# Interface variants of a nanobody against a DUF59 domain-containing protein

The target was a DUF59 domain-containing protein from a Deltaproteobacteria bacterium.

Target sequence: MHTWPGPQVRDESAPPPAPPAPAGTTIAFRGGTVSEAQVVGAIRDCYDPEIPLNIYDLGLIYAIDIDESAIDVKMTLTSQGCPSARTIPEDVRRKIAALGHPNVRVDVVWDPPWHPSRISPDGKQKLGLV

Starting nanobody, numbered sequentially rather than by an antibody scheme: QVQLVESGGGLVQAGGSLRLSCAASGSTVRFIIMGWYRQAPGKQRELVAAIFGDGSTLYADSVKGRFTISRGNAKNTVYLQMNSLSVEDTAVYYCAAWAFETDEDTLVLTLRSYWGQGTQVTVSS

Computed backbone of the complex, before any changes:
């Protein structure tokens, strides 16, 4: 099993590598022209409006599945009752779709509930926790 | 118990500068993020700038190159230097800070936010 090597300068002949995933997050690539790194990059542009850390590093993404037919994202939110509960998943869907894949699906789940241990390694470093 | 108090707001002409300050009192809480948000009338509150525990920063695109966030020597003070101000920068500016705290009900670690009452910045043309 190969570890993710971290961010690197883009190589046009190979898909760019994705950043290390948060604990408990699964990312699977089964095919297609949109890479893991591109999908993670798009998600890192999405924010919870109440916290100035992107939702990927905050650990809100539970699963990403990429194949030729679809990109499926399973995620959670920090609050069930606010208007951003609809806004954030739609922002995620739109930003991934802009990569050129026609079939992007984002599912919001509440189990397991989010916990700070899900903050990504990059997120933990940024917050000064390591 | 924790109180964030903003200062330094006011009226300034377009092209001018202001420096906002925010100090936290009432606790020795370690903040892992401090930042500034703003809200113009009739608009949603938006991130302006944040500074993280490792000293790295994040800026809204609309303020990059013009605004600078920094921390004071005391960990619980944050500043926002605002240069090249325009009328679009007119808003109430809020200081915000985040810390890990144990939730009283669940006894699990949570990320708690603290917010100031805001300081008005008005940029005249």
């Amino acid at each position: 099993m190969h570890t993710w090597p971290g961010p690197q300068v883009r190589d046009e002949s190979a898909p760019p590598p994705a950043p290390p995933a948060p604990a408990g997050t699964t990312i699977a690539f089964r095919g297609g022209t949109v890479s893991e790194a591109q999908v993670v990059g798009a998600i890192r542009d999405c924010y919870d409006p109440e916290i100035p850390l992107n939702i990927y590093d905050l650990g809100l993404i539970y699963a990403i599945d990429i194949d030729e037919s679809a990109i499926d994202v399973k995620m959670t939110l920090t609050s069930q009752g606010c208007p951003s509960a609809r806004t954030i998943p739609e922002d995620v869907r739109r930003k991934i779709a802009a990569l050129g894949h026609p079939n992007v699906r984002v599912d919001v789940v509440w189990d397991p509930p989010w916990h700070p241990s899900r903050i990504s390694p990059d997120g933990k470093q940024k917050l000064g926790l390591v | 118990q924790v109180q964030l108090v903003e200062s330094g707001g006011g009226l300034v002409q377009a092209g001018g500068s202001l420096r906002l300050s925010c100090a936290a009192s009432g606790s020795t809480v370690r903040f892992i993020i401090m930042g500034w948000y703003r809200q113009a009338p009739g608009k949603q509150r938006e991130l302006v700038a944040a500074i993280f525990g490792d000293g790295s920063t994040l800026y809204a695109d609309s303020v990059k190159g013009r605004f600078t966030i920094s921390r004071g020597n005391a960990k619980n003070t944050v500043y926002l230097q605002m240069n090249s101000l325009s009328v679009e920068d007119t808003a109430v500016y809020y200081c915000a800070a985040w810390a890990f705290e144990t939730d009283e009900d669940t006894l699990v670690l949570t990320l708690r936010s603290y917010w100031g009452q805001g300081t008005q910045v008005t940029v005249s043309s």

All structures and effects on binding described here were computed by a predictive model, and none was measured in the laboratory.

## 1. D54W

The CDR2 edit D54W caused predicted affinity to fall steeply from that of the starting design. D54 had rested against target K126 and shared a main-chain hydrogen bond with it, whereas the mutant could not be placed reliably on the target. Tryptophan can in principle make the same backbone bond, so the fault may have lain in fitting its large indole into this turn. The starting design remained the incumbent.

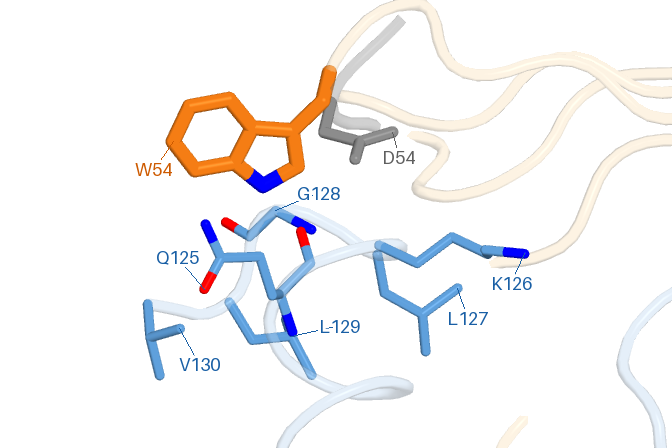
D54W is laid onto the earlier design's pose beside target Q125 to V130, with the old side chain in gray, the new one in orange and target residues in blue. The close-ups each come from a single predicted structure, whose polar contacts are dashed; a bond that most other predictions lack is treated as absent in the text.

## 2. L58K

The mutant carrying L58K, also in CDR2, outperformed the incumbent in silico and replaced it. Leucine had offered target Y47 only a nonpolar surface. Lysine preserved that packing and added a hydrogen bond to the tyrosine, while framework W115 gained contact with target E50. A flexible hydrocarbon stem ending in an amine plausibly suited a partner that has both a ring and polar groups.

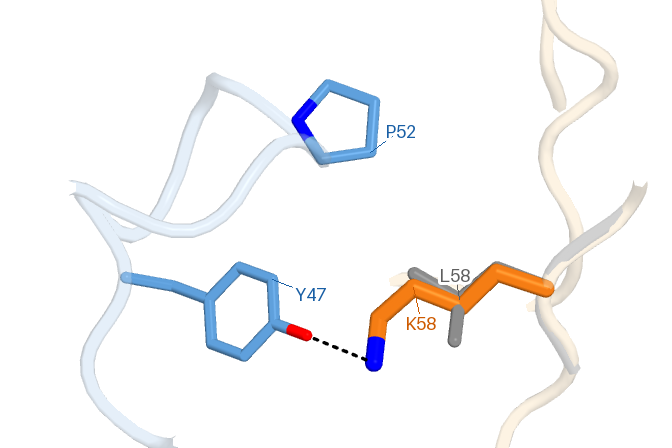
L58K is shown near target Y47 and P52, with the old binder laid onto the new pose.

## 3. F52Q/T106M

F52Q/T106M was far inferior by the score and was discarded. In the incumbent, F52 of CDR2 lay against target P52, L53 and K126, bridging two segments that are distant in sequence, while T106 of CDR3 had no persistent partner. The mutant yielded no dependable binding geometry. Exchanging the bridging ring for a polar amide was the likelier cause, although the two edits were not separated.

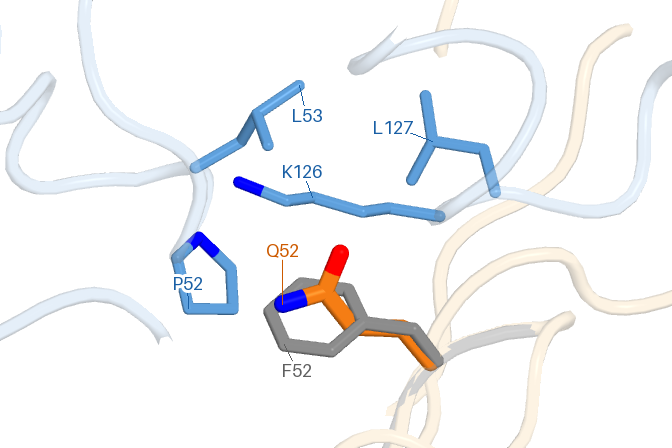
F52Q is shown among target P52, L53, K126 and L127.

## 4. D54G/V108K

Predicted affinity was essentially unchanged by D54G/V108K, and the incumbent was retained. G54 kept the main-chain hydrogen bond to target K126 but gave up the aspartate's packing against Q125 and K126, and the neighbouring binder residue G53 lost its own backbone bond to K126. In CDR3, K108 reached target P113, where valine had made no lasting contact. These changes may have cancelled, or each may have mattered little.

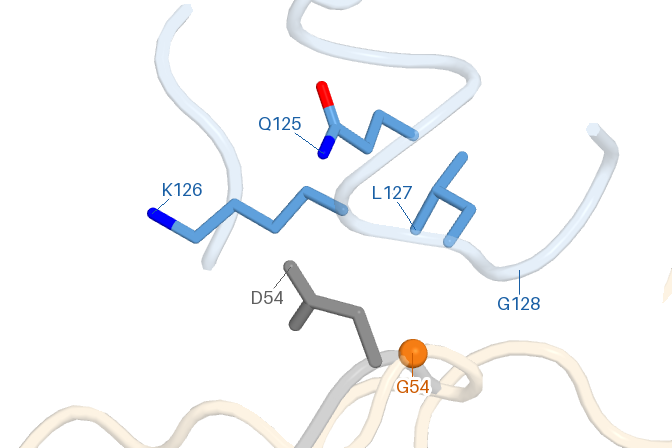
D54G is shown beside target Q125, K126, L127 and G128.

## 5. F100L/V108E

With F100L/V108E in CDR3, the modelled interface improved, and both edits joined L58K in the incumbent. F100 had touched target P116, I119 and L129, and the smaller leucine retained P116 and L129. Neither valine nor glutamate at position 108 engaged the target consistently. The contacts therefore did not explain the gain. An aliphatic side chain may have fitted this nonpolar patch more easily, or glutamate may have suited a position facing solvent, but neither edit could be credited alone.

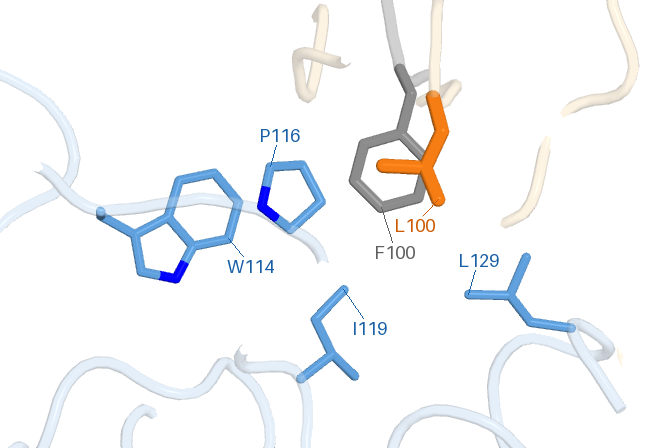
F100L is shown with target W114, P116, I119 and L129.

## 6. W98K

The single CDR3 edit W98K was predicted to destabilize the complex severely and was not kept. W98 had covered target I51 and P52. Lysine replaced that packing with a hydrogen bond to the backbone of target E50, and the framework lost its salt bridge from R45 to E50 as well as the contact between W115 and E50. A charge beside the nonpolar I51 and P52 was probably unfavorable, and the new bond apparently could not repay the disruption around it.

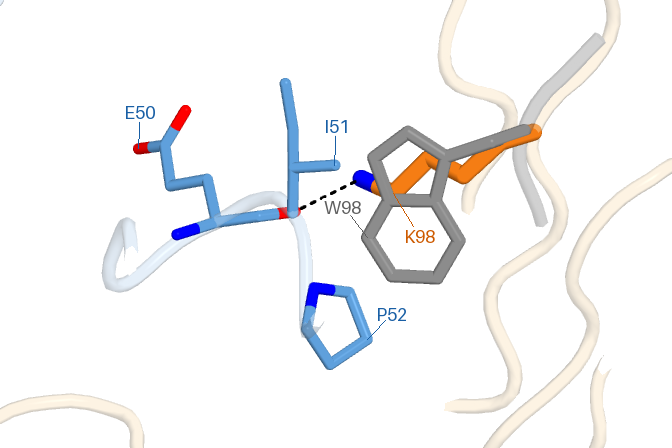
W98K is shown against target E50, I51 and P52.

## 7. G53Q

G53Q performed on a par with the incumbent in silico, so glycine stayed. Glutamine maintained the main-chain hydrogen bond from CDR2 to target K126 and also lay against target L127 and G128, while binder F52 gained contact with L127. The position thus had room for a side chain, but the added contact brought no evident benefit. Its main contribution seemed to come from the backbone, which both residues supplied.

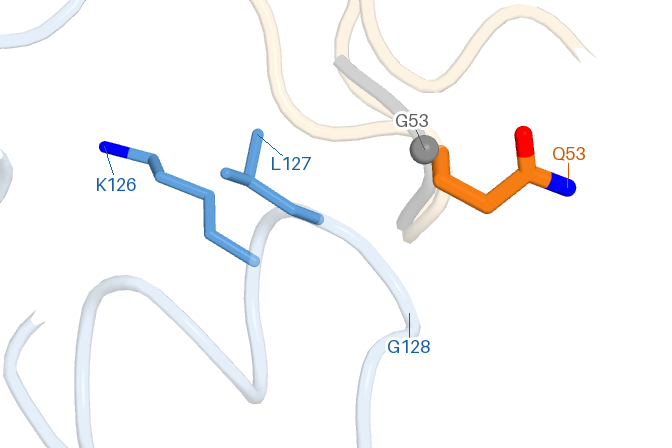
G53Q is shown next to target K126, L127 and G128.

## 8. K58W

The modelled interface deteriorated sharply with K58W, and the incumbent kept its lysine. Both the hydrogen bond and the packing with target Y47 disappeared, and tryptophan found no stable partner in their place. Framework W115 also lost contact with target E50. Since leucine and lysine had each reached Y47, the rigid indole was presumably the wrong shape to settle against it, despite the general tendency of aromatic rings to associate.

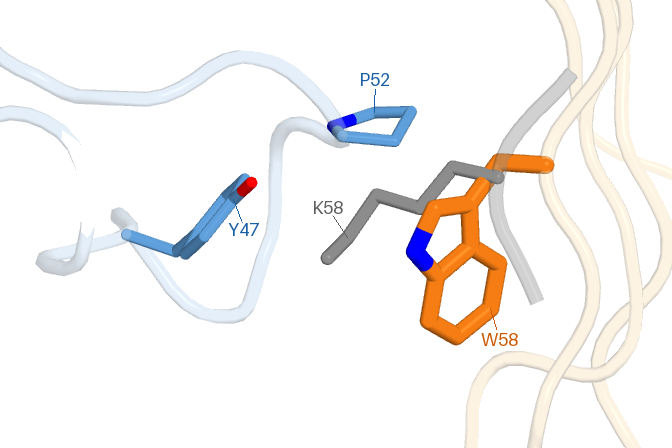
K58W is shown with target Y47 and P52.

## 9. L100I/T110V

Predicted affinity rose with the CDR3 pair L100I/T110V, and this mutant became the incumbent. I100 held on to target P116 but no longer reached L129. Position 110 stayed marginal, grazing target P116 as threonine and W114 as valine.

The new contacts arose at neighbouring binder residues: E108 met target P113, L109 met target H115, and L111 met target L58. This pattern suggested that the loop had seated itself more closely, perhaps because the β-branched isoleucine or the loss of the threonine hydroxyl altered its preferred shape. The share of each edit remained unresolved.

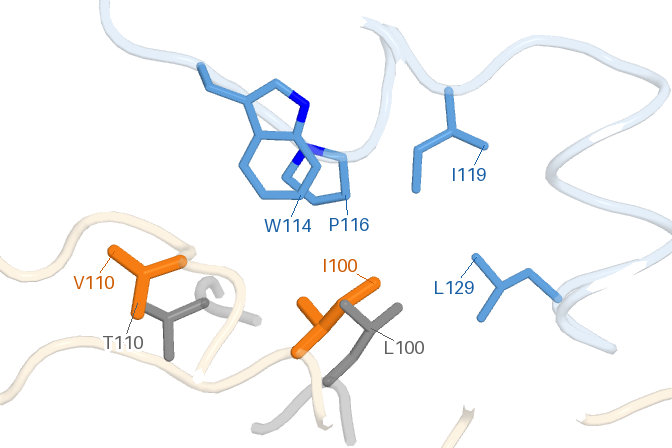
L100I and T110V are shown with target W114, P116, I119 and L129.

## 10. S56W/W98T

S56W/W98T was about level with the incumbent by the score and was not adopted. In CDR2, tryptophan turned a glancing contact with target K126 into packing. In CDR3, threonine kept target I51 but relinquished P52. Elsewhere, binder F52 gained target L127, K58 formed a hydrogen bond to the backbone of target P52, and L111 reached target T78. Against this, target E50 lost its packing with framework Y37 and its salt bridge with R45.

Tryptophan at position 98 was therefore replaceable in this setting. A small neutral residue may have been easier to accommodate than the earlier lysine, or W56 may have offset a real loss.

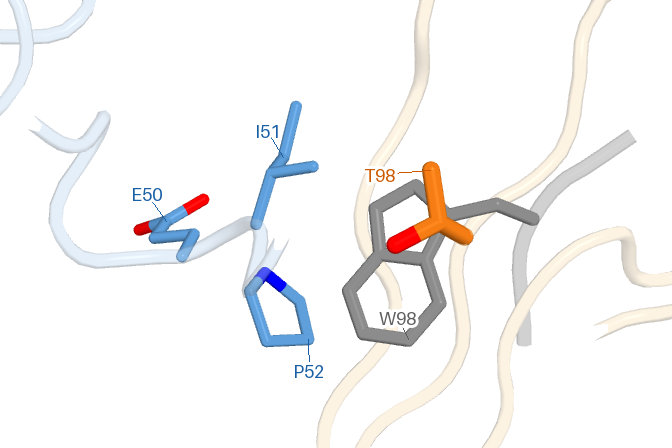
W98T is shown beside target E50, I51 and P52.

## 11. R30D/F52G

The R30D/F52G mutant underperformed in silico by a wide margin and was set aside. R30 of CDR1 had donated a hydrogen bond to the backbone of target G128, and F52 had spanned target P52, L53 and K126. No trustworthy arrangement of the mutant complex emerged. Aspartate cannot stand in for arginine as a side-chain donor, and glycine offers nothing in place of a ring. Either loss could have contributed, although the result echoed that of the mutant containing F52Q.

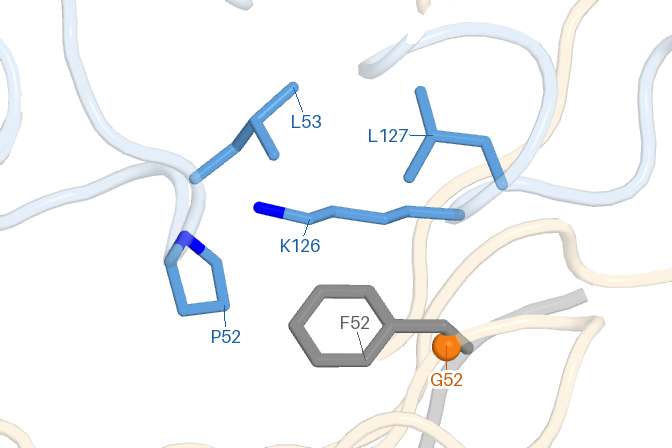
F52G is shown with target P52, L53, K126 and L127.

## 12. I32V/F52Y

I32V/F52Y lowered predicted affinity, leaving the incumbent in place. In CDR1, valine still touched target L127, as isoleucine had. Y52 kept target P52 and K126 and added a hydrogen bond to the P52 backbone, but it lost target L53, and binder L111 parted from target L58. Accommodating the hydroxyl may have shifted the ring, or the shorter valine may have covered L127 less well. The decline was milder than for the mutants with glutamine or glycine at position 52, consistent with a benefit from keeping the ring.

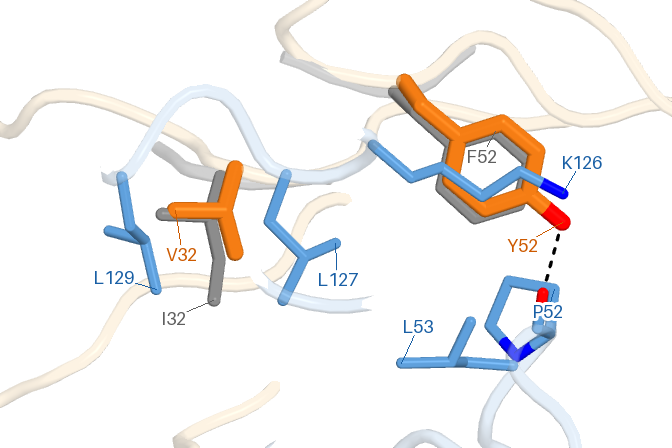
F52Y and I32V are shown among target P52, L53, K126, L127 and L129.

## 13. F52T/L109P

Together, F52T/L109P were predicted to destabilize the complex greatly, and neither edit was carried forward. T52 formed a hydrogen bond to the backbone of target K126 and touched L127, but the phenylalanine's packing against target P52, L53 and K126 was gone. P109 retained the leucine's contacts with target H115 and P116.

Framework Y37 gained hydrogen bonds to the backbone of target P49 and E50. However, K58 lost its bond to target Y47, E108 left target P113, and L111 left target L58. The missing ring, a proline constraint on CDR3, or both may have displaced the binder.

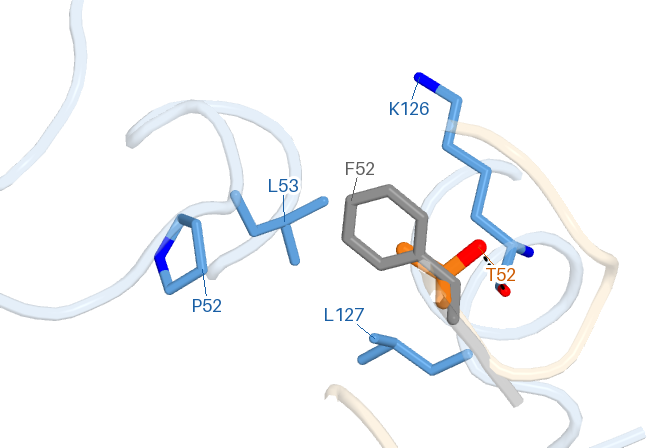
F52T is shown near target P52, L53, K126 and L127.

## 14. L111Y

L111Y proved markedly inferior by the score and was rejected. Tyrosine met the same target residues as leucine, namely I51, L58 and W114, and the only contact lost was between framework Y37 and target E50. These changes hardly accounted for so large a decline. One possibility was that a longer, hydroxyl-bearing ring fitted poorly into a nonpolar recess that leucine already filled.

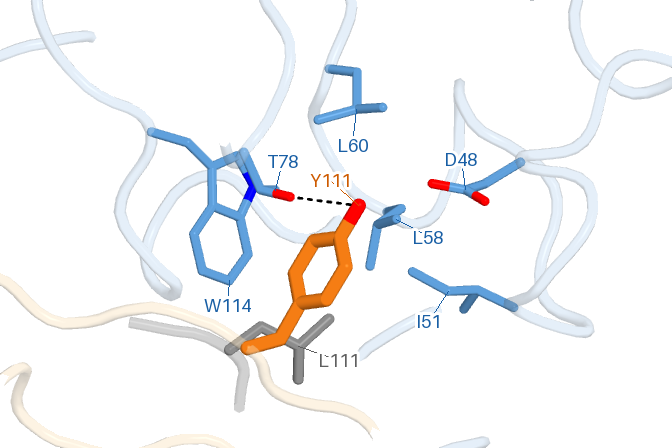
L111Y is shown amid target D48, I51, L58, L60, T78 and W114.

## 15. D54E/L111W

Under D54E/L111W the modelled interface deteriorated, and the incumbent stood. E54 reproduced the aspartate's packing against target Q125 and K126 and its backbone bond to K126. W111 kept target L58 and W114 and extended to T78 and L127, but lost I51. The preserved contacts at position 54 and the result for L111Y made the bulky ring at 111 the more probable cause, though the paired edits left this uncertain.

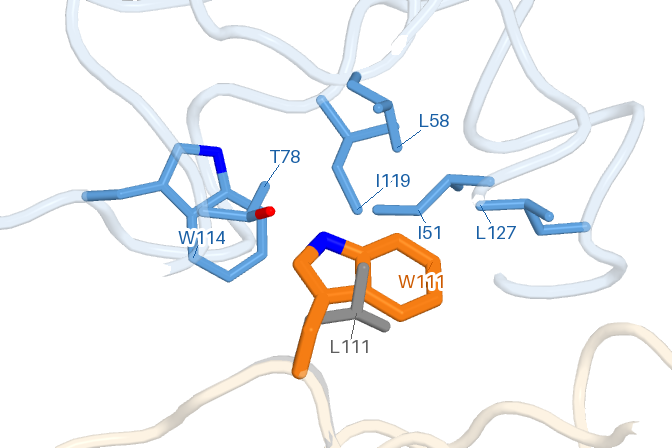
L111W is shown with target I51, L58, T78, W114, I119 and L127.

## The best design and what the predictions favored

The best design was mutant 9, which differed from the start by L58K/F100I/V108E/T110V. It was far superior to the starting nanobody by the score, and its interface was predicted with confidence.

Final sequence: QVQLVESGGGLVQAGGSLRLSCAASGSTVRFIIMGWYRQAPGKQRELVAAIFGDGSTKYADSVKGRFTISRGNAKNTVYLQMNSLSVEDTAVYYCAAWAIETDEDTLELVLRSYWGQGTQVTVSS

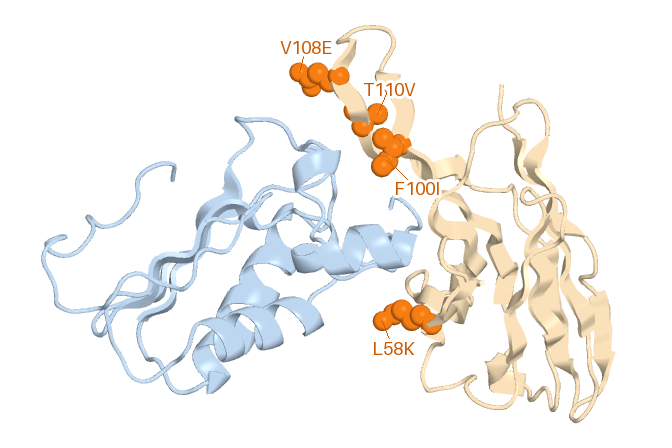
The whole final complex is shown with the target in pale blue, the binder in pale orange and the side chains that differ from the start as orange spheres.

The predictions favored a largely nonpolar surface around target I51 and P52, supplied by binder I33, L47, A50, F52, W98 and L111, with I32 and I33 covering target L127. Phenylalanine was preferred at position 52, where every replacement underperformed, although always alongside another edit. Leucine was preferred to aromatic residues at 111. Against target P116, the best design used the aliphatic I100 and L109, accompanied in the loop by E108 and V110.

Around this core, the favored design made specific polar contacts. Lysine at 58 both packed and hydrogen bonded with target Y47, framework R45 paired with target E50, and R30 reached the backbone of target G128. Positions 53 and 54 held target K126 through their main chains and tolerated some variation in side chain.

The predictions argued against tryptophan at 54 or 58, lysine at 98, large rings at 111 and loss of the phenyl ring at 52. They generally favored keeping existing packing over trading it for a new hydrogen bond.